# Reading a nanobody interface on an aldehyde-activating protein

A patch of strands and neighbouring loops, with both hydrophobic and charged side chains, forms the surface that our nanobody covers. It belongs to an aldehyde-activating protein from Gammaproteobacteria.

Target sequence: MQRSASCSCGQLTINVSGEPGFVVACNCLKCQKRTGSVFGVSAYFEDTQVDSVTGNATLFEKVSDSGNLSKRHFCPECGTTVYWQGASLPDKTGIAVGCFSDPNFPEPEMVVWTSSKHGWVTYPDAWLSSDTQEFDRSS

Starting nanobody: QLQLVESGGGLVQAGGSLRLSCTASGSSKGMGWFRQGPGKEREFVAYIIIFFGFIYYADSVKGRFTISRDNAKNTLYLQMNSLKSEDTAVYYCAAWIRRGTRNELVWGKGTRVTVSS

Structure prediction before any mutation:
């Protein structure tokens, strides 16, 4: 299955094949700022699932407090952040779910950073939730 | 249909250790452990997101419990150390699978852990 995600004006487009490997709703303050809303929803794909990127993107780079570089790609014409990569997630690409313009896009598997969630937001009880995003690597 | 079979529960004294196992009949997007203590609601214990290999723990077990997975055997483990009476519960293996646009959480039958003082 092929899917396209694009910015508001359409010029920055990323095309992917197959299903997303992981979909997450994030309440952290950085995701709130990125979206200009009360949470963000991200879909993660293997880099090998990315078929093409067309149009022009402006890159915003930031080194996290833990020293990991993150790269956020946004449309210079309309400002929409479409996709990103991070050193902590090698070989993966994150895409803003809203940029698919598909209300039938696969739902999140998990909600994270509920410690900074707006109090009036509720998620389905079936979703796994976490106050933060602490993780170790599996062996 | 995905099936989950837990084992390893039992009676153990406070401060002791147990290792739980869960064998899955197929693949999933993630696997984890939940528990339900007497008179309590089911609560999250630990989870592995297979796509990233990331592990999450509930605060109440961090540092005492270790989740791990044997990919070749589709088997999930929970090593429980420094057990306390409040760890007494039925422990459930769970796996996330996708059905269409929705995710479904599949549950095992559970294995009982009793921690005596």
């Amino acid at each position: 299955m092929q899917r396209s995600a694009s910015c508001s004006c359409g010029q920055l487009t990323i095309n992917v094949s197959g299903e997303p490997g992981f979909v997450v709703a994030c309440n952290c303050l950085k995701c709130q700022k990125r979206t200009g809303s009360v949470f963000g929803v991200s879909a993660y794909f293997e880099d090998t699932q990315v078929d093409s990127v067309t149009g022009n993107a402006t890159l915003f780079e930031k080194v996290s407090d833990s020293g990991n570089l993150s790269k956020r790609h946004f449309c210079p014409e309309c400002g929409t952040t479409v996709y990103w990569q991070g050193a902590s997630l090698p070989d993966k690409t994150g895409i803003a779910v809203g940029c698919f313009s598909d209300p039938n896009f696969p739902e999140p598997e998990m909600v994270v950073w509920t410690s900074s969630k707006h109090g009036w937001v509720t998620y389905p009880d079936a979703w796994l939730s976490s106050d933060t995003q602490e993780f170790d690597r599996s062996s | 249909q995905l099936q989950l079979v837990e084992s390893g529960g039992g009676l153990v004294q406070a401060g002791g250790s147990l290792r739980l196992s869960c064998t899955a009949s197929g693949s999933s997007k993630g696997m984890g452990w939940f528990r339900q203590g007497p008179g309590k609601e089911r609560e999250f214990v630990a989870y592995i997101i297979i796509f990233f290999g990331f592990i999450y723990y509930a605060d109440s077990v961090k540092g005492r419990f270790t989740i791990s997975r044997d990919n070749a055997k589709n088997t999930l483990y929970l090593q429980m150390n420094s057990l306390k009476s409040e760890d007494t519960a039925v422990y459930y293996c769970a796996a996330w699978i996708r059905r269409g646009t929705r995710n479904e959480l599949v549950w095992g039958k559970g294995t009982r852990v009793t921690v005596s003082s």

Numbering runs sequentially along each chain and follows no antibody scheme. All structures and binding effects here are computed, and only experiments could confirm them.

## 1. F54T

Problem: Binder Phe54 rests against target Leu89 and Phe135. What does F54T do?

Solution: Predicted binding is about the same, and the starting design remains the current lead. Threonine finds no lasting contact, and nearby backbone hydrogen bonds disappear, so the ring seems dispensable.

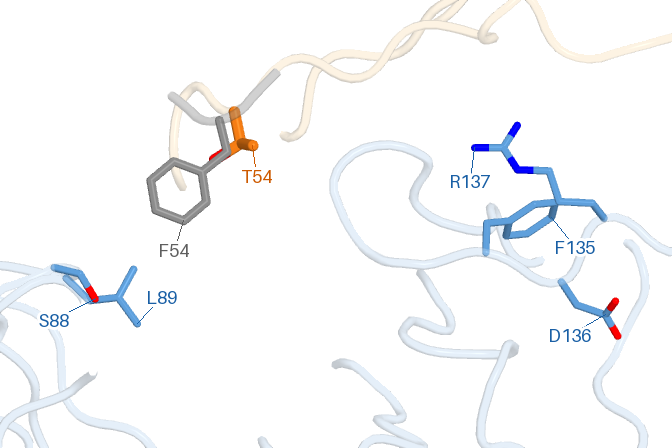
F54T near target Leu89 and Phe135, with the old side chain gray, the new one orange and target residues blue. Here and below, any dashes link polar atoms that lie close in one sampled model; the text goes by what most predictions agree on, which may be fewer bonds.

## 2. N103T

Problem: Binder Asn103 hydrogen-bonds to target Glu107 and Pro108 and touches Glu109. How does N103T fare?

Solution: It is predicted to boost binding and is carried forward. Threonine still bonds to both partners and adds packing on target Glu107, while binder Arg98 and Leu105 gain contacts. Its compact branch may fit this loop more snugly.

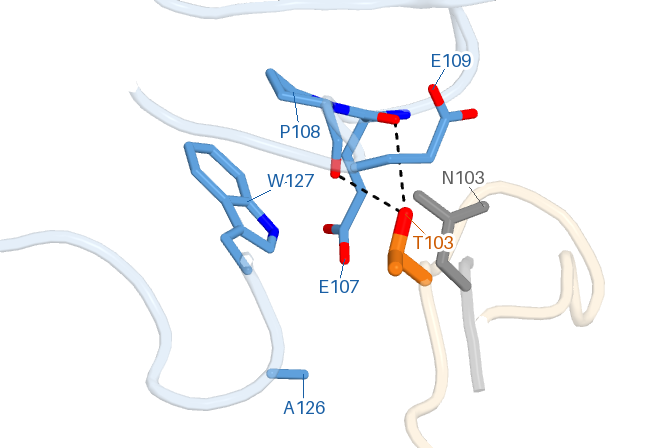
N103T beside target Glu107, Pro108 and Glu109.

## 3. F52Q and T103R

Problem: Binder Phe52 meets target Phe22, Tyr44, Leu89 and Lys92, while binder Thr103 lies along target Glu107 to Glu109. What follows from F52Q with T103R?

Solution: The pair is predicted to diminish binding sharply and is dropped. No reliable bound arrangement emerges. Lost aromatic packing or crowding by arginine could be responsible.

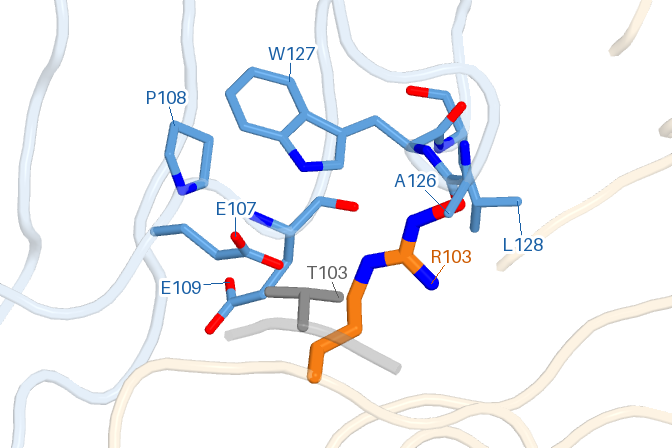
T103R with target Glu107, Glu109 and Trp127.

## 4. T103G

Problem: Binder Thr103 leans on target Glu107 and Glu109 and bonds to Pro108. What if T103G removes its side chain?

Solution: This candidate is predicted to boost binding and becomes the current lead. Glycine keeps only the backbone hydrogen bond to target Glu107. Target Glu109 now meets binder Tyr47 and Trp96 and loses packing with binder Lys29, a rearrangement that may repay the loss.

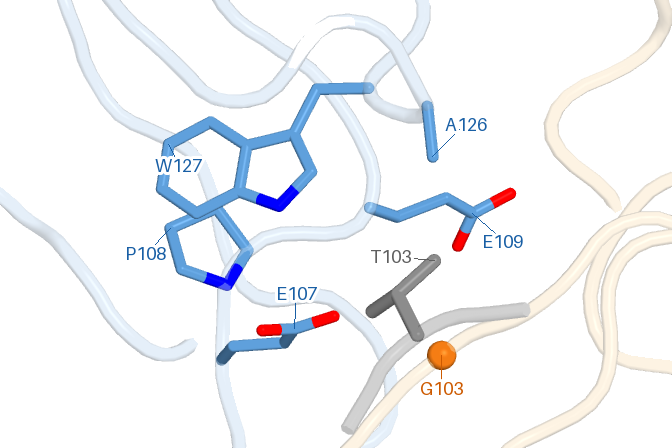
T103G alongside target Glu107, Pro108 and Glu109.

## 5. G30I

Problem: Binder Gly30 only grazes target Glu109. What happens with G30I?

Solution: The edit is predicted to diminish binding greatly, so the current lead stands. Isoleucine reaches target Phe22, Met110 and Leu128, but binder Tyr47 loses target Glu109, and binder Ile49 loses target Met110. In this setting, the bulk seems to displace useful contacts.

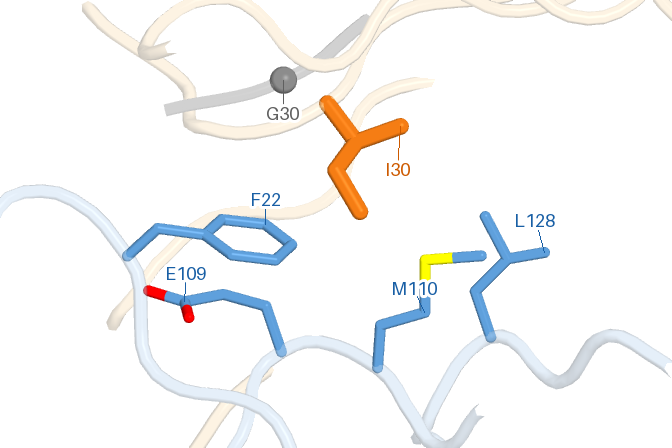
G30I among target Phe22, Glu109, Met110 and Leu128.

## 6. F51H

Problem: Binder Phe51 nestles among target Gly21, Phe22, Tyr44, Phe45, Glu46 and Lys92. How does a different ring, F51H, compare?

Solution: Histidine is predicted to diminish binding severely and is not kept. It merely brushes target Glu46, although binder Phe52 picks up some abandoned contacts. A smaller, more polar ring probably fills this site poorly.

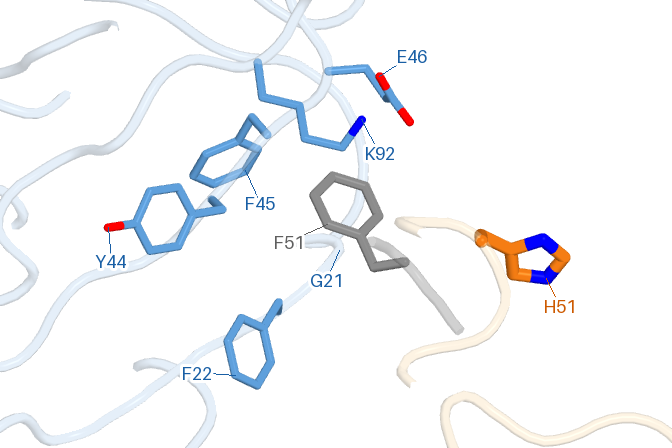
F51H with target Phe22, Tyr44, Glu46 and Lys92.

## 7. I55A

Problem: Binder Ile55 touches target Asp136 and Ser138, pairing backbones with the former. What does I55A change?

Solution: Modelled binding hardly moves, and the current lead stays. Alanine loses the packing but preserves the backbone hydrogen bond, suggesting that the side chain adds little.

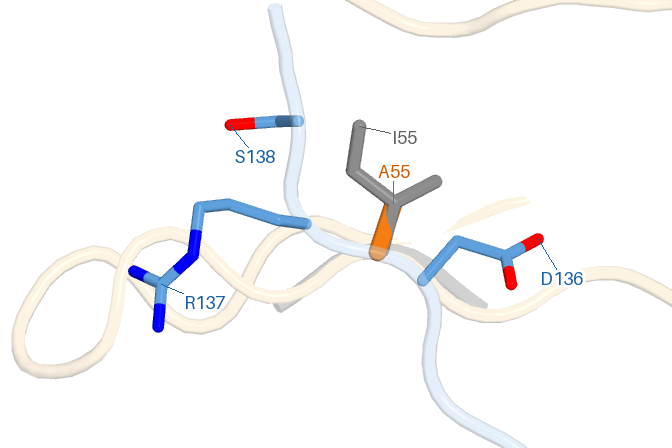
I55A beside target Asp136, Arg137 and Ser138.

## 8. I49L

Problem: Binder Ile49 contacts target Phe22, Met110 and Phe135. Where does the isomer swap I49L take us?

Solution: It is predicted to diminish binding and is set aside. Of those partners, leucine retains only Phe22. Shape apparently matters here as well as hydrophobicity.

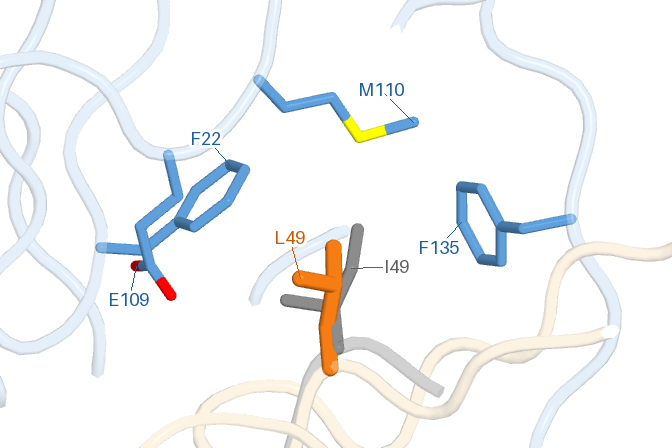
I49L near target Phe22, Met110 and Phe135.

## 9. G30I and G103T

Problem: Binder Gly30 skims target Glu109, and binder Gly103 bonds through its backbone to target Glu107. What do G30I and G103T do together?

Solution: The combination is predicted to boost binding, and both edits enter the current lead. The nanobody shifts, setting its Ile30 against target Phe22, Glu109 and Leu128, and its Thr103 against target Glu107, Glu109 and Trp127.

Only Thr103 separates this candidate from candidate 5, and only Ile30 separates it from candidate 2. The positions appear coupled, perhaps because the shifted arrangement accommodates isoleucine.

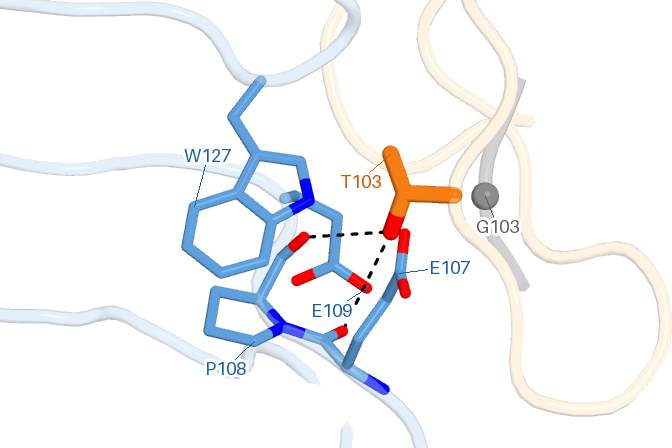
G103T with target Glu107, Pro108, Glu109 and Trp127.

## 10. R98H and T103F

Problem: Binder Arg98 touches target Pro106 and forms a salt bridge with Glu109, while binder Thr103 holds the same loop. What comes of R98H plus T103F?

Solution: Together they are predicted to diminish binding markedly, and neither is kept. Histidine replaces the salt bridge with a hydrogen bond, phenylalanine lacks threonine's bonds to the target backbone, and binder Arg102 loses its salt bridge to target Glu107. Weaker polar anchoring is plausible, though neither edit can be singled out.

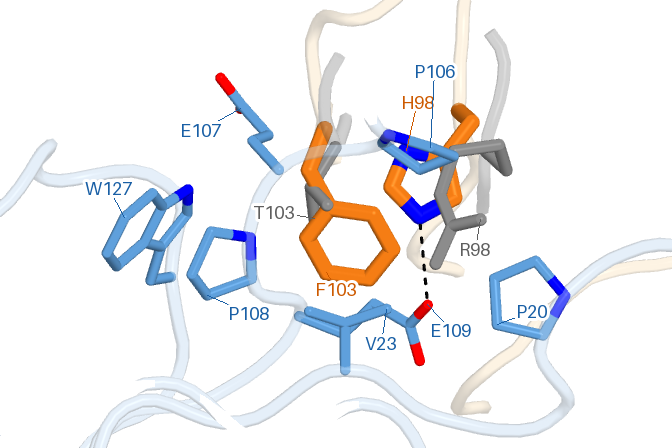
R98H and T103F around target Pro106, Glu107, Glu109 and Trp127.

## 11. F54Y

Problem: Binder Phe54 still lies on target Leu89 and Phe135. What does adding a hydroxyl through F54Y bring?

Solution: Binding is predicted to stay about level, so phenylalanine remains. Tyrosine hydrogen-bonds to the backbones of target Ser88 and Phe135 but leaves Leu89. The new bonds may just offset the cost of shedding water.

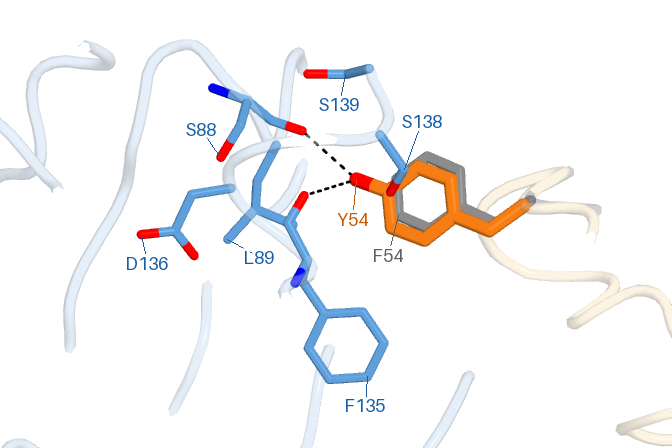
F54Y near target Ser88, Leu89 and Phe135.

## 12. F51Q and Y56R

Problem: Binder Phe51 sits by target Phe22 and Tyr44, and binder Tyr56 bonds to the backbones of target Glu134 and Phe135. How do F51Q and Y56R fare?

Solution: This candidate is predicted to diminish binding and is dropped. Glutamine hydrogen-bonds to target Phe22 and Glu46 but gives up aromatic packing, a possible cause. Arginine turns to target Ser130 and Asp131. This comparison alone cannot divide the blame.

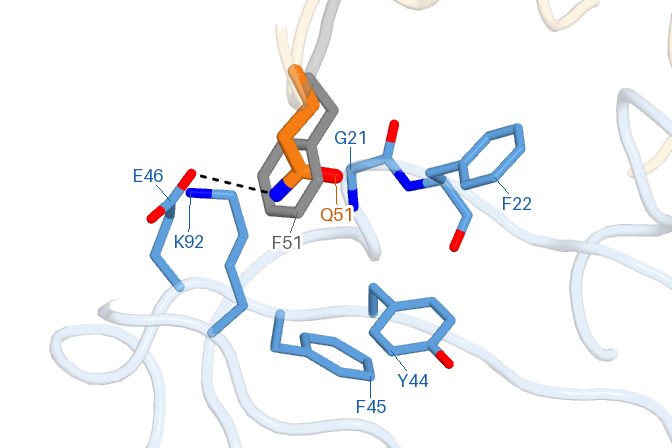
F51Q among target Gly21, Phe22, Glu46 and Lys92.

## 13. K29H and F52W

Problem: Binder Lys29 contacts target Pro20 and Glu109, and binder Phe52 touches target Phe22, Tyr44, Leu89 and Lys92. What should we expect from K29H with F52W?

Solution: The edits are predicted to diminish binding, leaving the current lead in place. Histidine bonds to target Gly21 and Glu109, while tryptophan trades target Lys92 for Val24. These contacts do not clearly explain the decline.

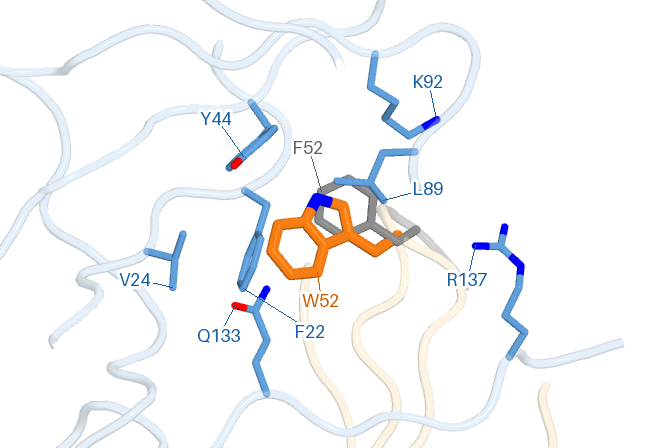
F52W with target Phe22, Val24, Tyr44 and Leu89.

## 14. Y56R

Problem: Binder Tyr56 engages target Glu134 and Phe135. What does Y56R do alone?

Solution: Predicted binding is essentially unchanged, and tyrosine stays. Arginine still touches target Phe135, bonds to Ser130 and forms a salt bridge with Asp131, apparently an even trade. That points to F51Q as the likely liability in candidate 12.

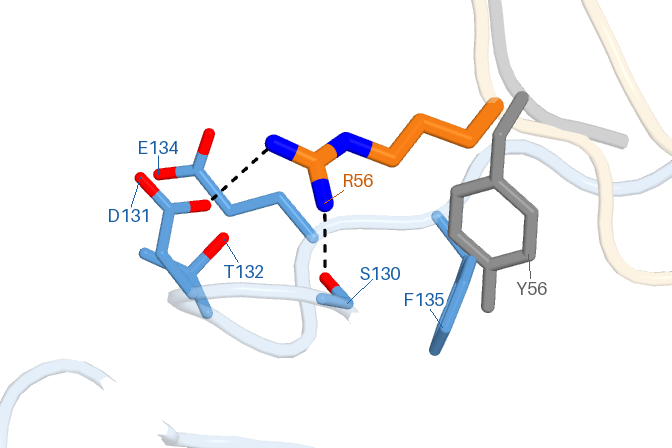
Y56R beside target Ser130, Asp131 and Phe135.

## 15. I49S

Problem: Binder Ile49 sits against target Phe22, Met110 and Phe135. What is the effect of I49S?

Solution: Serine is predicted to diminish binding steeply and is rejected. The complex cannot be modelled with confidence. A small polar side chain presumably leaves this hydrophobic patch unfilled.

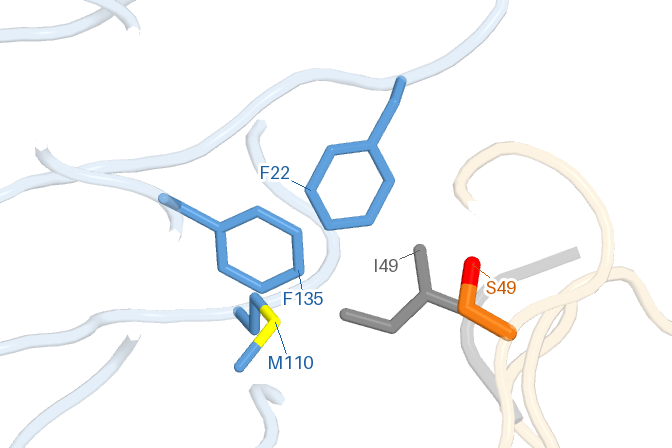
I49S with target Phe22, Met110 and Phe135.

## What this target wants

Candidate 9 is the best overall. Relative to the start it carries G30I and N103T, which together are predicted to boost binding greatly, with a confidently modelled interface.

Final nanobody: QLQLVESGGGLVQAGGSLRLSCTASGSSKIMGWFRQGPGKEREFVAYIIIFFGFIYYADSVKGRFTISRDNAKNTLYLQMNSLKSEDTAVYYCAAWIRRGTRTELVWGKGTRVTVSS

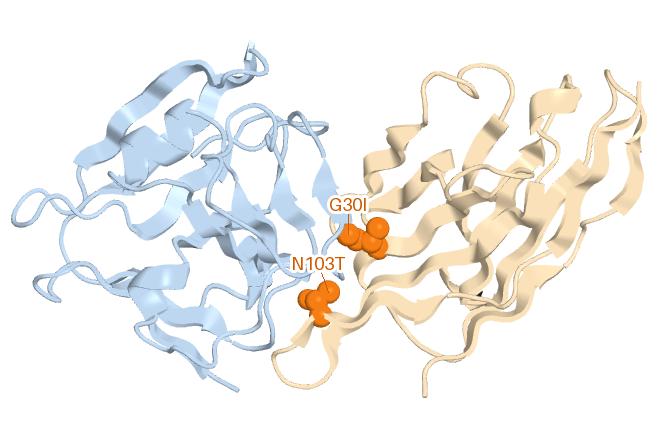
The final complex, with the target pale blue, the binder pale orange and the G30I and N103T side chains as orange spheres.

The predictions favor a hydrophobic core around target Phe22, built from binder Ile49, Phe51 and probably Phe52, which is only ever edited alongside another position. They favor binder Ile30 when Thr103 accompanies it. Along the target's acidic loop, they favor a compact residue at binder position 103 and appear to reward the salt bridges from binder Arg98 and Arg102.

Binder positions 54, 55 and 56 tolerate the single edits tried. The predictions argue against polar replacements at binder positions 49 and 51, altered branching at 49, Ile30 paired with Gly103 and, less certainly, bulky residues at 103.